# Designing a minibinder against a Variovorax protein

The target is the protein required for attachment to host cells from Variovorax, possibly a single domain of it.

Target sequence: MKSQWIVVANASLARIFRQARHGGLEPVEALTHAQSRMHPSELAENDQGGGERDHHDDRFEARNDIRRKEHVRFARALADRLDKGLAAHEFDSLTILAAKPFLGELRQQLSEAVSARIGVALNNDFTALTAADLAQRLQALHATGGVEMHGAS

Starting binder sequence: MKKVFKRTVKNPETGERVPVTLVQDGDSDSVDVYLPDVEASDEERDAILLAGLALAKRLGFKKVFLVKQ

Predicted starting complex, target first:
Amino acid sequence: MKSQWIVVANASLARIFRQARHGGLEPVEALTHAQSRMHPSELAENDQGGGERDHHDDRFEARNDIRRKEHVRFARALADRLDKGLAAHEFDSLTILAAKPFLGELRQQLSEAVSARIGVALNNDFTALTAADLAQRLQALHATGGVEMHGAS
Amino acid sequence: MKKVFKRTVKNPETGERVPVTLVQDGDSDSVDVYLPDVEASDEERDAILLAGLALAKRLGFKKVFLVKQ
Repeated sequence: MKSQWIVVANASLARIFRQARHGGLEPVEALTHAQSRMHPSELAENDQGGGERDHHDDRFEARNDIRRKEHVRFARALADRLDKGLAAHEFDSLTILAAKPFLGELRQQLSEAVSARIGVALNNDFTALTAADLAQRLQALHATGGVEMHGAS
Repeated sequence: MKKVFKRTVKNPETGERVPVTLVQDGDSDSVDVYLPDVEASDEERDAILLAGLALAKRLGFKKVFLVKQ
């Protein structure tokens, strides 16, 4: 019997579920990364002479770079957790549902062993869905994925 | 080396054929399926991506990344 993990994630939150045989979802773990939501007031003021337009643009770019670095750190933390789960034989396959920029970063951080277990990935942020709503969405994905019943004849 | 496949899938709500692009990295069993920027509801876009998933499975790909705008 194959154990499937379902990961829903964005740049600051990930929820990992185990899919039961009847299609229900059992929570395994949730990971958070508060630094991914860094408040603008925590960016250093880099303005030396006043409100020049160039300083304003540099400040926004610096803030975005810091947020990207925290998003990368979170993606690595999630990838490390998936490595540990695979090594402990907690899952055989993965479905990943993650916000578009974060899914790209996560793909870069995943080990080859974990990446080989991905069946389907979708760039959508489902972190706010209930487990029941998520299970319903997964049922649609698996039905479209062409699971055939041998008993149909 | 990346291989690019251009196909169409049927929009289940309108019957319209929608172009999708599948990108395979080398000879892997993995494919990225890209939805073009179409004017459609989120539900309609999801249905088109699911049709793209079905197409990728019929083509024999085992790992499918569905890329929504």

All structures and binding effects described here come from computational prediction, not from experiment.

## 1. Design S30A+K63R

S30A+K63R is predicted to be beneficial. On the binder's fourth strand, K63 hydrogen-bonds to the backbone and side chain of target S115 and rests against I118. R63 gives up the side-chain bond but adds packing on target A116. Position 30 has no stable target contact, so arginine's broader reach is the likelier, though unproven, explanation. This design becomes the parent sequence.

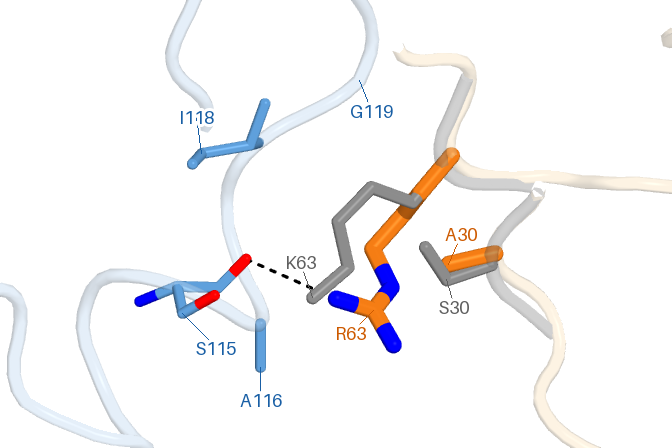
K63R+S30A is shown near target S115, A116, I118 and G119, with old side chains gray, new ones orange and target residues blue. In every panel, a dashed line is a polar contact in that particular model; the description keeps to bonds found in a majority of the models.

## 2. Design F65Y+L66F

F65Y+L66F is predicted to be strongly deleterious. Binder F65 lies against target R107, I118 and A121. Its neighbor L66 packs on target L122 and forms backbone hydrogen bonds with A121 and N123, pairing binder and target strands. The variant has no reliable binding mode, perhaps because the added hydroxyl or ring disturbs this pairing.

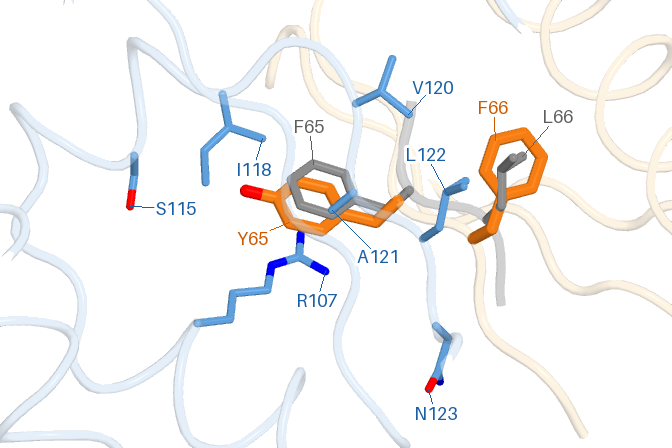
F65Y+L66F is shown with target R107, I118, A121, L122 and N123.

## 3. Design D32V+V64I

Predicted affinity decreases sharply with D32V+V64I, and the model cannot place the binder confidently. D32, on the third strand, forms a salt bridge with target R107 that valine cannot make. Binder V64 pairs with target G119 and A121 through its backbone, as isoleucine could in principle, so the lost charge is the more obvious suspect.

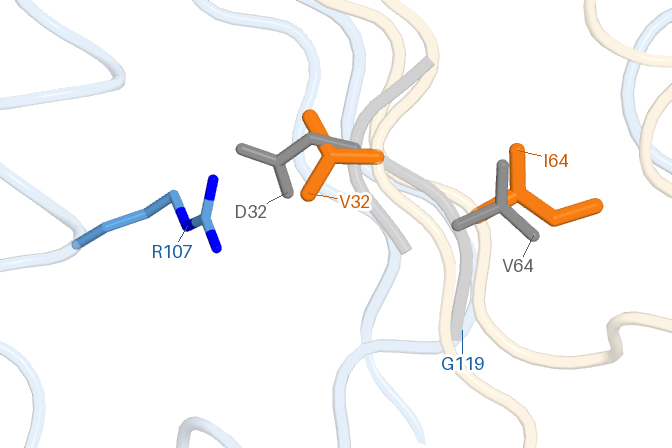
D32V+V64I is shown with target R107 and G119.

## 4. Design R17E+L50H+K68V

With R17E+L50H+K68V, predicted binding is greatly improved. In the binder's helix, L50 packs on target A140, L141 and T144. H50 instead packs on A143 and hydrogen-bonds to the backbone of L141 and A143. Histidine plausibly suits this spot because, where a target helix ends, backbone groups are left free for polar partners.

Binder V68 keeps the backbone bond to target N123 but loses the lysine's packing on L122, and position 17 stays off the interface. Elsewhere, binder D42 and D46 now pack on target R137, with D42 forming a salt bridge, while binder L53 leaves T144. Credit cannot be assigned to a single mutation. This design is the new parent sequence.

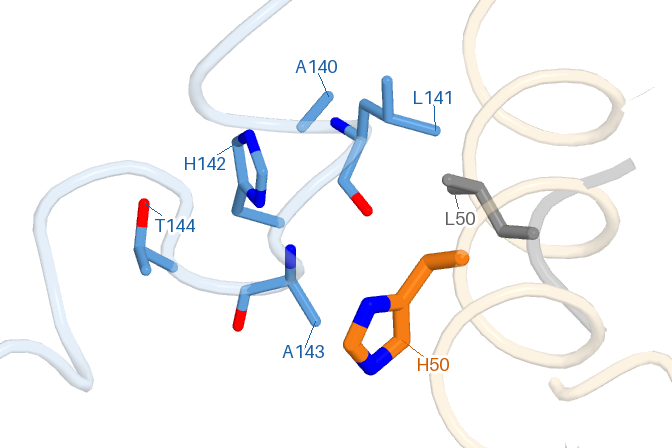
L50H is shown beside target A140 through T144.

## 5. Design H50F+L53N+K57Y+F65L

H50F+L53N+K57Y+F65L is predicted to bind far worse, with no dependable bound structure. Phenylalanine cannot make the side-chain hydrogen bonds of H50, asparagine replaces a leucine that covers hydrophobic target V120 and L141, and position 65 loses its aromatic ring. Any of these could matter, whereas binder K57 has no steady contact to lose.

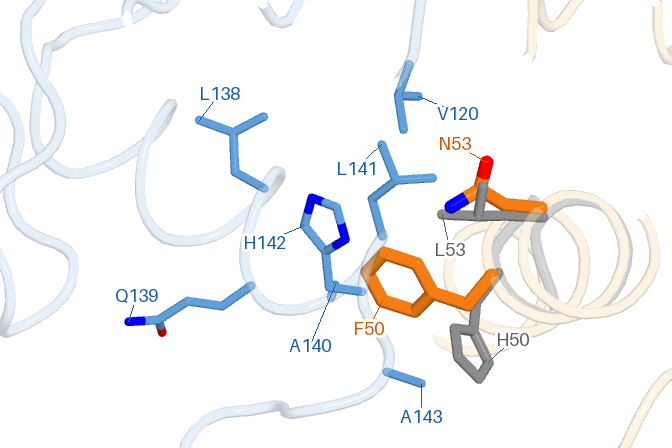
H50F+L53N is overlaid on the parent sequence's pose, near target V120, L141 and A143.

## 6. Design H50L+V68I

H50L+V68I is predicted to be highly damaging. Binder L50 packs on target A140 and L141, but the histidine's hydrogen bonds vanish, as do the contacts of binder D42 and D46 with target R137. Binder I68 keeps its backbone bond and adds packing on target L122. The extra hydrophobic contact apparently cannot replace the polar network.

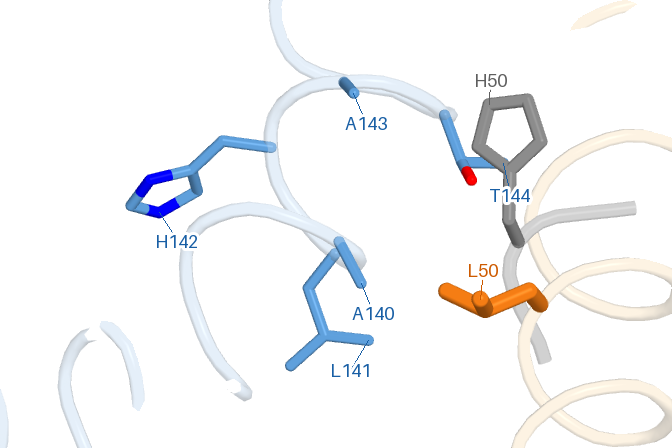
H50L is shown beside target A140 through T144.

## 7. Design L49I+H50I+V68P

Predicted binding is greatly reduced by L49I+H50I+V68P, and the binder's position becomes uncertain. Binder L49 normally packs on target L122, and H50 bonds to the target backbone. Isoleucines at these positions remove the polar ring and are less favorable in a helix. Proline, lacking an amide hydrogen, may also upset the backbone bond from binder position 68 to target N123.

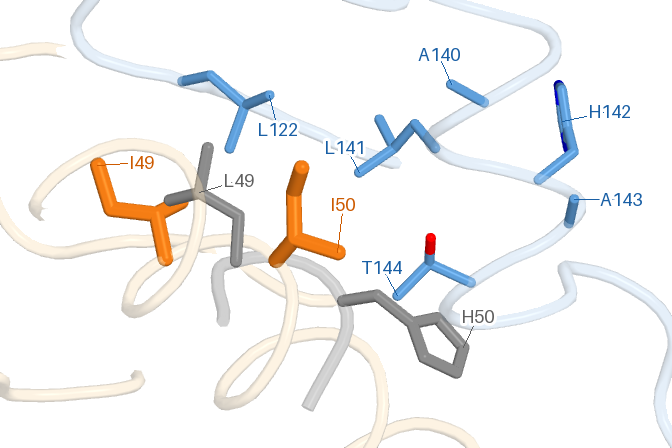
L49I+H50I is shown with target L122 and A140 through T144.

## 8. Design L53I+V64E+F65Y

L53I+V64E+F65Y is predicted to bind much worse and yields no trustworthy complex. The mutations reshape the side chain covering target V120 and L141, put a charge into the pairing strand, and add a hydroxyl to the ring beside target I118. Burying polar groups could be costly, but the effects cannot be separated.

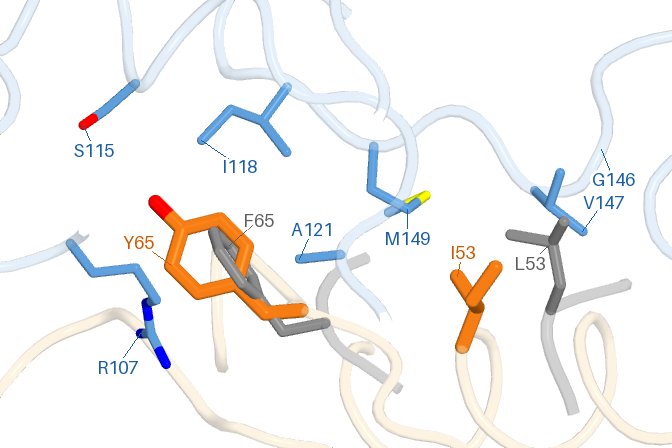
L53I+F65Y is shown with target R107, S115, I118 and A121.

## 9. Design D42E+R63K

D42E+R63K is predicted to be severely deleterious, leaving no confident binding mode although both charges are preserved. Longer glutamate may fit target R137 poorly, and lysine may lose the packing on target A116. Yet the starting binder docks with K63, so these contacts do not readily explain so large a drop.

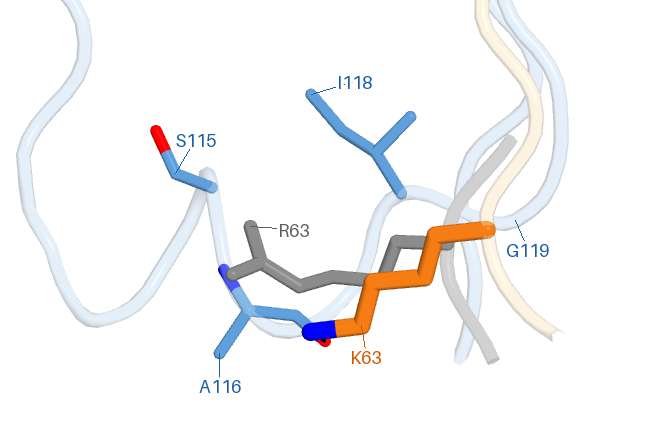
R63K is shown with target S115, A116, I118 and G119.

## 10. Design F65W+L66Y

Predicted affinity decreases steeply for F65W+L66Y, which finds no convincing placement. Both side chains grow, one facing target R107, I118 and A121, the other facing L122. Crowding could keep the strands too far apart to hydrogen-bond.

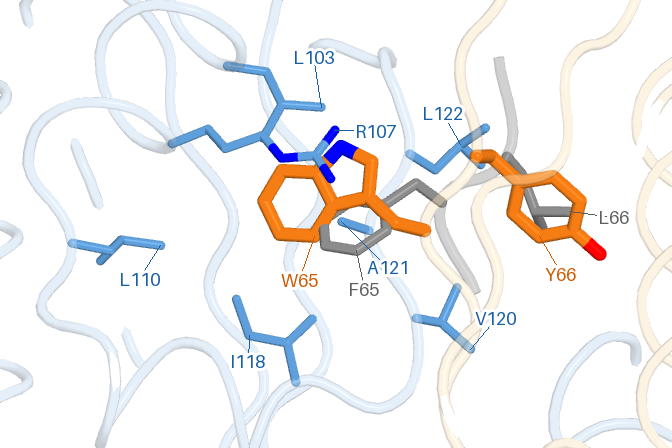
F65W+L66Y is shown with target R107, I118, A121 and L122.

## 11. Design D32E+L53W+V67I

D32E+L53W+V67I is predicted to bind worse. Binder E32 preserves the salt bridge to target R107, and I67 only grazes target L103 and N123. Binder W53 still packs on target V120 but loses L141, while binder L66 gains contact with V120. A poorer fit of the bulky tryptophan is a reasonable inference.

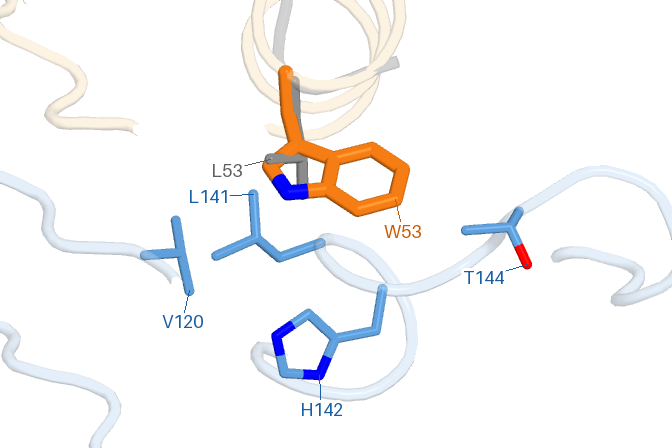
L53W is shown with target V120, L141, H142 and T144.

## 12. Design L49F+K62M+F65Y+L66Q

L49F+K62M+F65Y+L66Q is predicted to be very damaging, with no well-defined complex. Binder L49 and L66 both cover target L122, so enlarging one and making the other polar may spoil that patch. The ring at position 65 again gains a hydroxyl, while binder K62 has only a glancing contact with target G119 to lose.

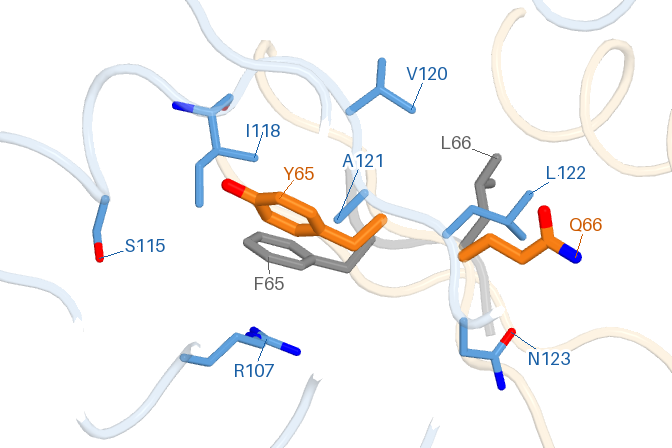
F65Y+L66Q is overlaid on the parent sequence's pose, near target R107, I118, A121 and L122.

## 13. Design L53M+F65P+L66P

For L53M+F65P+L66P, predicted binding is drastically reduced, and no credible pose emerges. Consecutive prolines probably break the binder strand, and P66 cannot donate a hydrogen bond to the target backbone. Any effect of methionine on packing against target V120 and L141 is obscured.

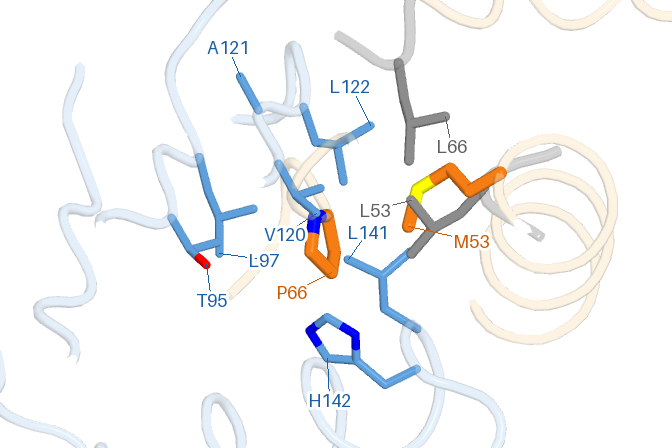
L53M+L66P is overlaid on the parent sequence's pose, near target V120, A121, L122 and L141.

## 14. Design F65M+L66F

F65M+L66F is predicted to bind far worse and cannot be docked with confidence. Both residues remain hydrophobic, which suggests that shape matters too: the flat ring against target I118 and A121 is lost, and a bulkier group faces L122.

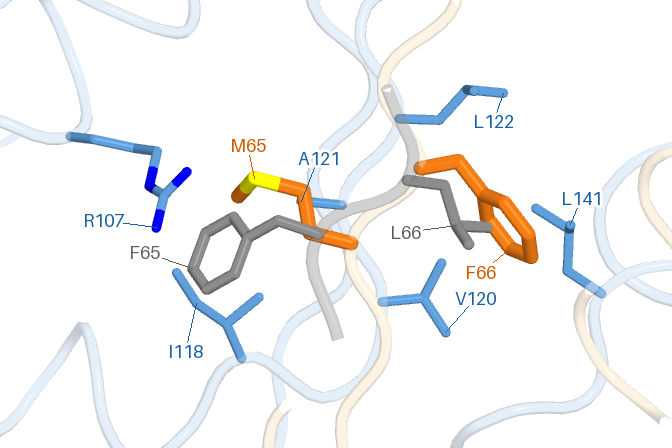
F65M+L66F is shown with target R107, I118, A121 and L122.

## 15. Design K57R+L66I

Predicted affinity decreases greatly with K57R+L66I. Binder I66 retains the strand pairing and the packing on target L122. In the binder helix, R57 gains packing and a hydrogen bond to the backbone of target G145, and H50 adds contact with target A140. However, binder D42 and D46 lose target R137, hinting that a small shift of the helix can be costly.

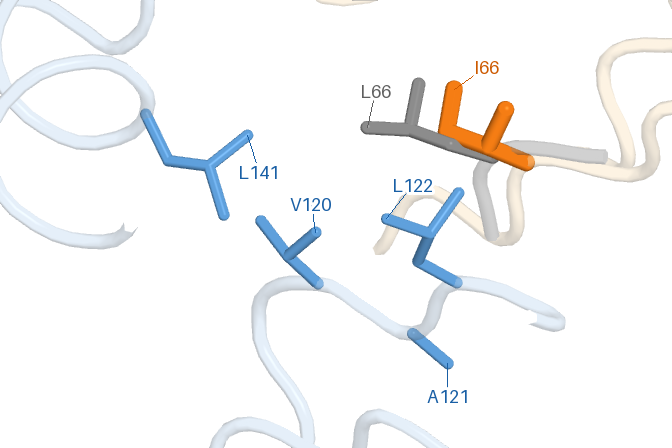
L66I is shown with target V120, A121, L122 and L141.

## 16. Design D32Y+H50F+L53W

D32Y+H50F+L53W is predicted to be strongly deleterious, with no reliable bound arrangement. The aromatic replacements remove the charge that meets target R107 and the group that bonds to the backbone of L141 and A143, while adding bulk near V120. Greater hydrophobic surface seems a poor substitute.

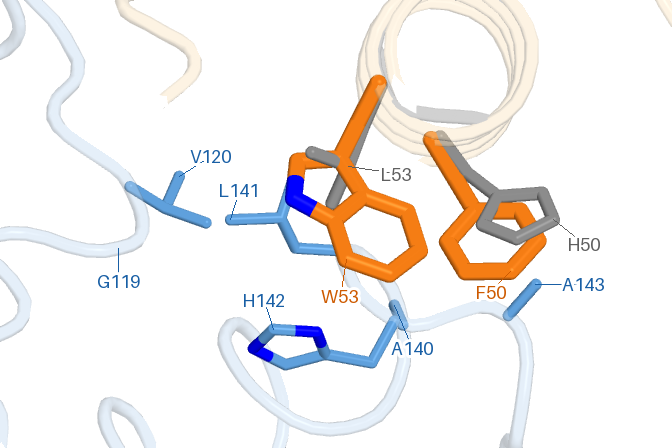
H50F+L53W is overlaid on the parent sequence's pose, near target V120, L141 and A143.

## 17. Design T8S+K10R+K57R+V67N

T8S+K10R+K57R+V67N is predicted to be advantageous. Binder positions 8 and 10 stay off the interface, and N67, like valine, only brushes target N123. Binder R57 now hydrogen-bonds to the backbone of target G119, and the R137 contacts survive. This bond may explain the gain, but design 15 shows that the arginine's partner depends on context. This design becomes the parent sequence.

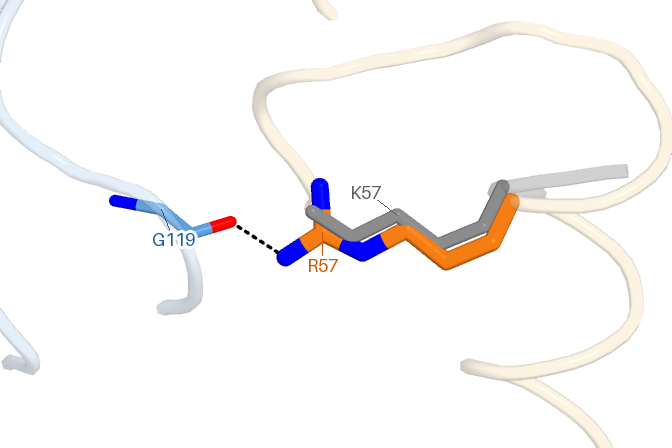
K57R is shown with target G119.

## The best design and what the target wants

Design 17 is the best overall and is predicted to bind far better than the starting binder. It carries T8S+K10R+R17E+S30A+L50H+K57R+K63R+V67N+K68V, accumulated in designs 1, 4 and 17.

Final binder sequence: MKKVFKRSVRNPETGEEVPVTLVQDGDSDAVDVYLPDVEASDEERDAILHAGLALARRLGFKRVFLNVQ

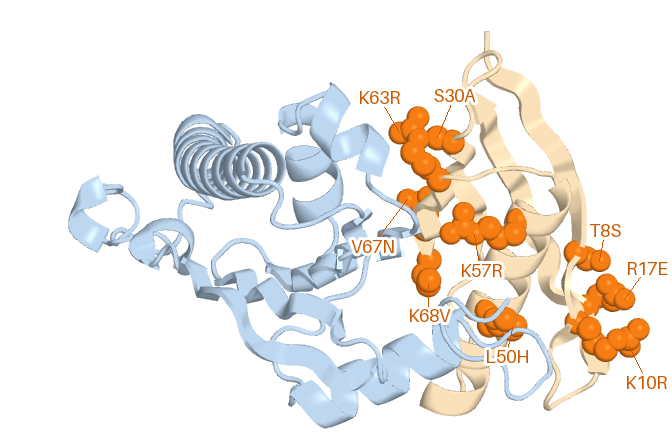
The whole final complex is shown with the target pale blue, the binder pale orange and side chains that differ from the start as orange spheres.

The predictions favor a binder strand whose V64, L66 and V68 form backbone hydrogen bonds with target G119, A121 and N123. Hydrophobic packing surrounds it: phenylalanine at binder position 65 against target R107, I118 and A121, and leucines at 49, 53 and 66 over target V120, L122 and L141.

Around this core, they favor acidic binder residues at 32 for target R107 and at 42 and 46 for R137. Histidine at 50 bonds to the backbone of target L141 and A143, and arginines at 57 and 63 reach the backbone of target G119 and S115.

The changes to avoid, according to the predictions, are prolines in the pairing strand, larger or polar replacements in the core, hydrophobic residues at binder position 50, and anything that pulls the helix off target R137. Every design altering F65 or L66 fares much worse in the models, although mutations always come in groups, so each individual preference remains an inference.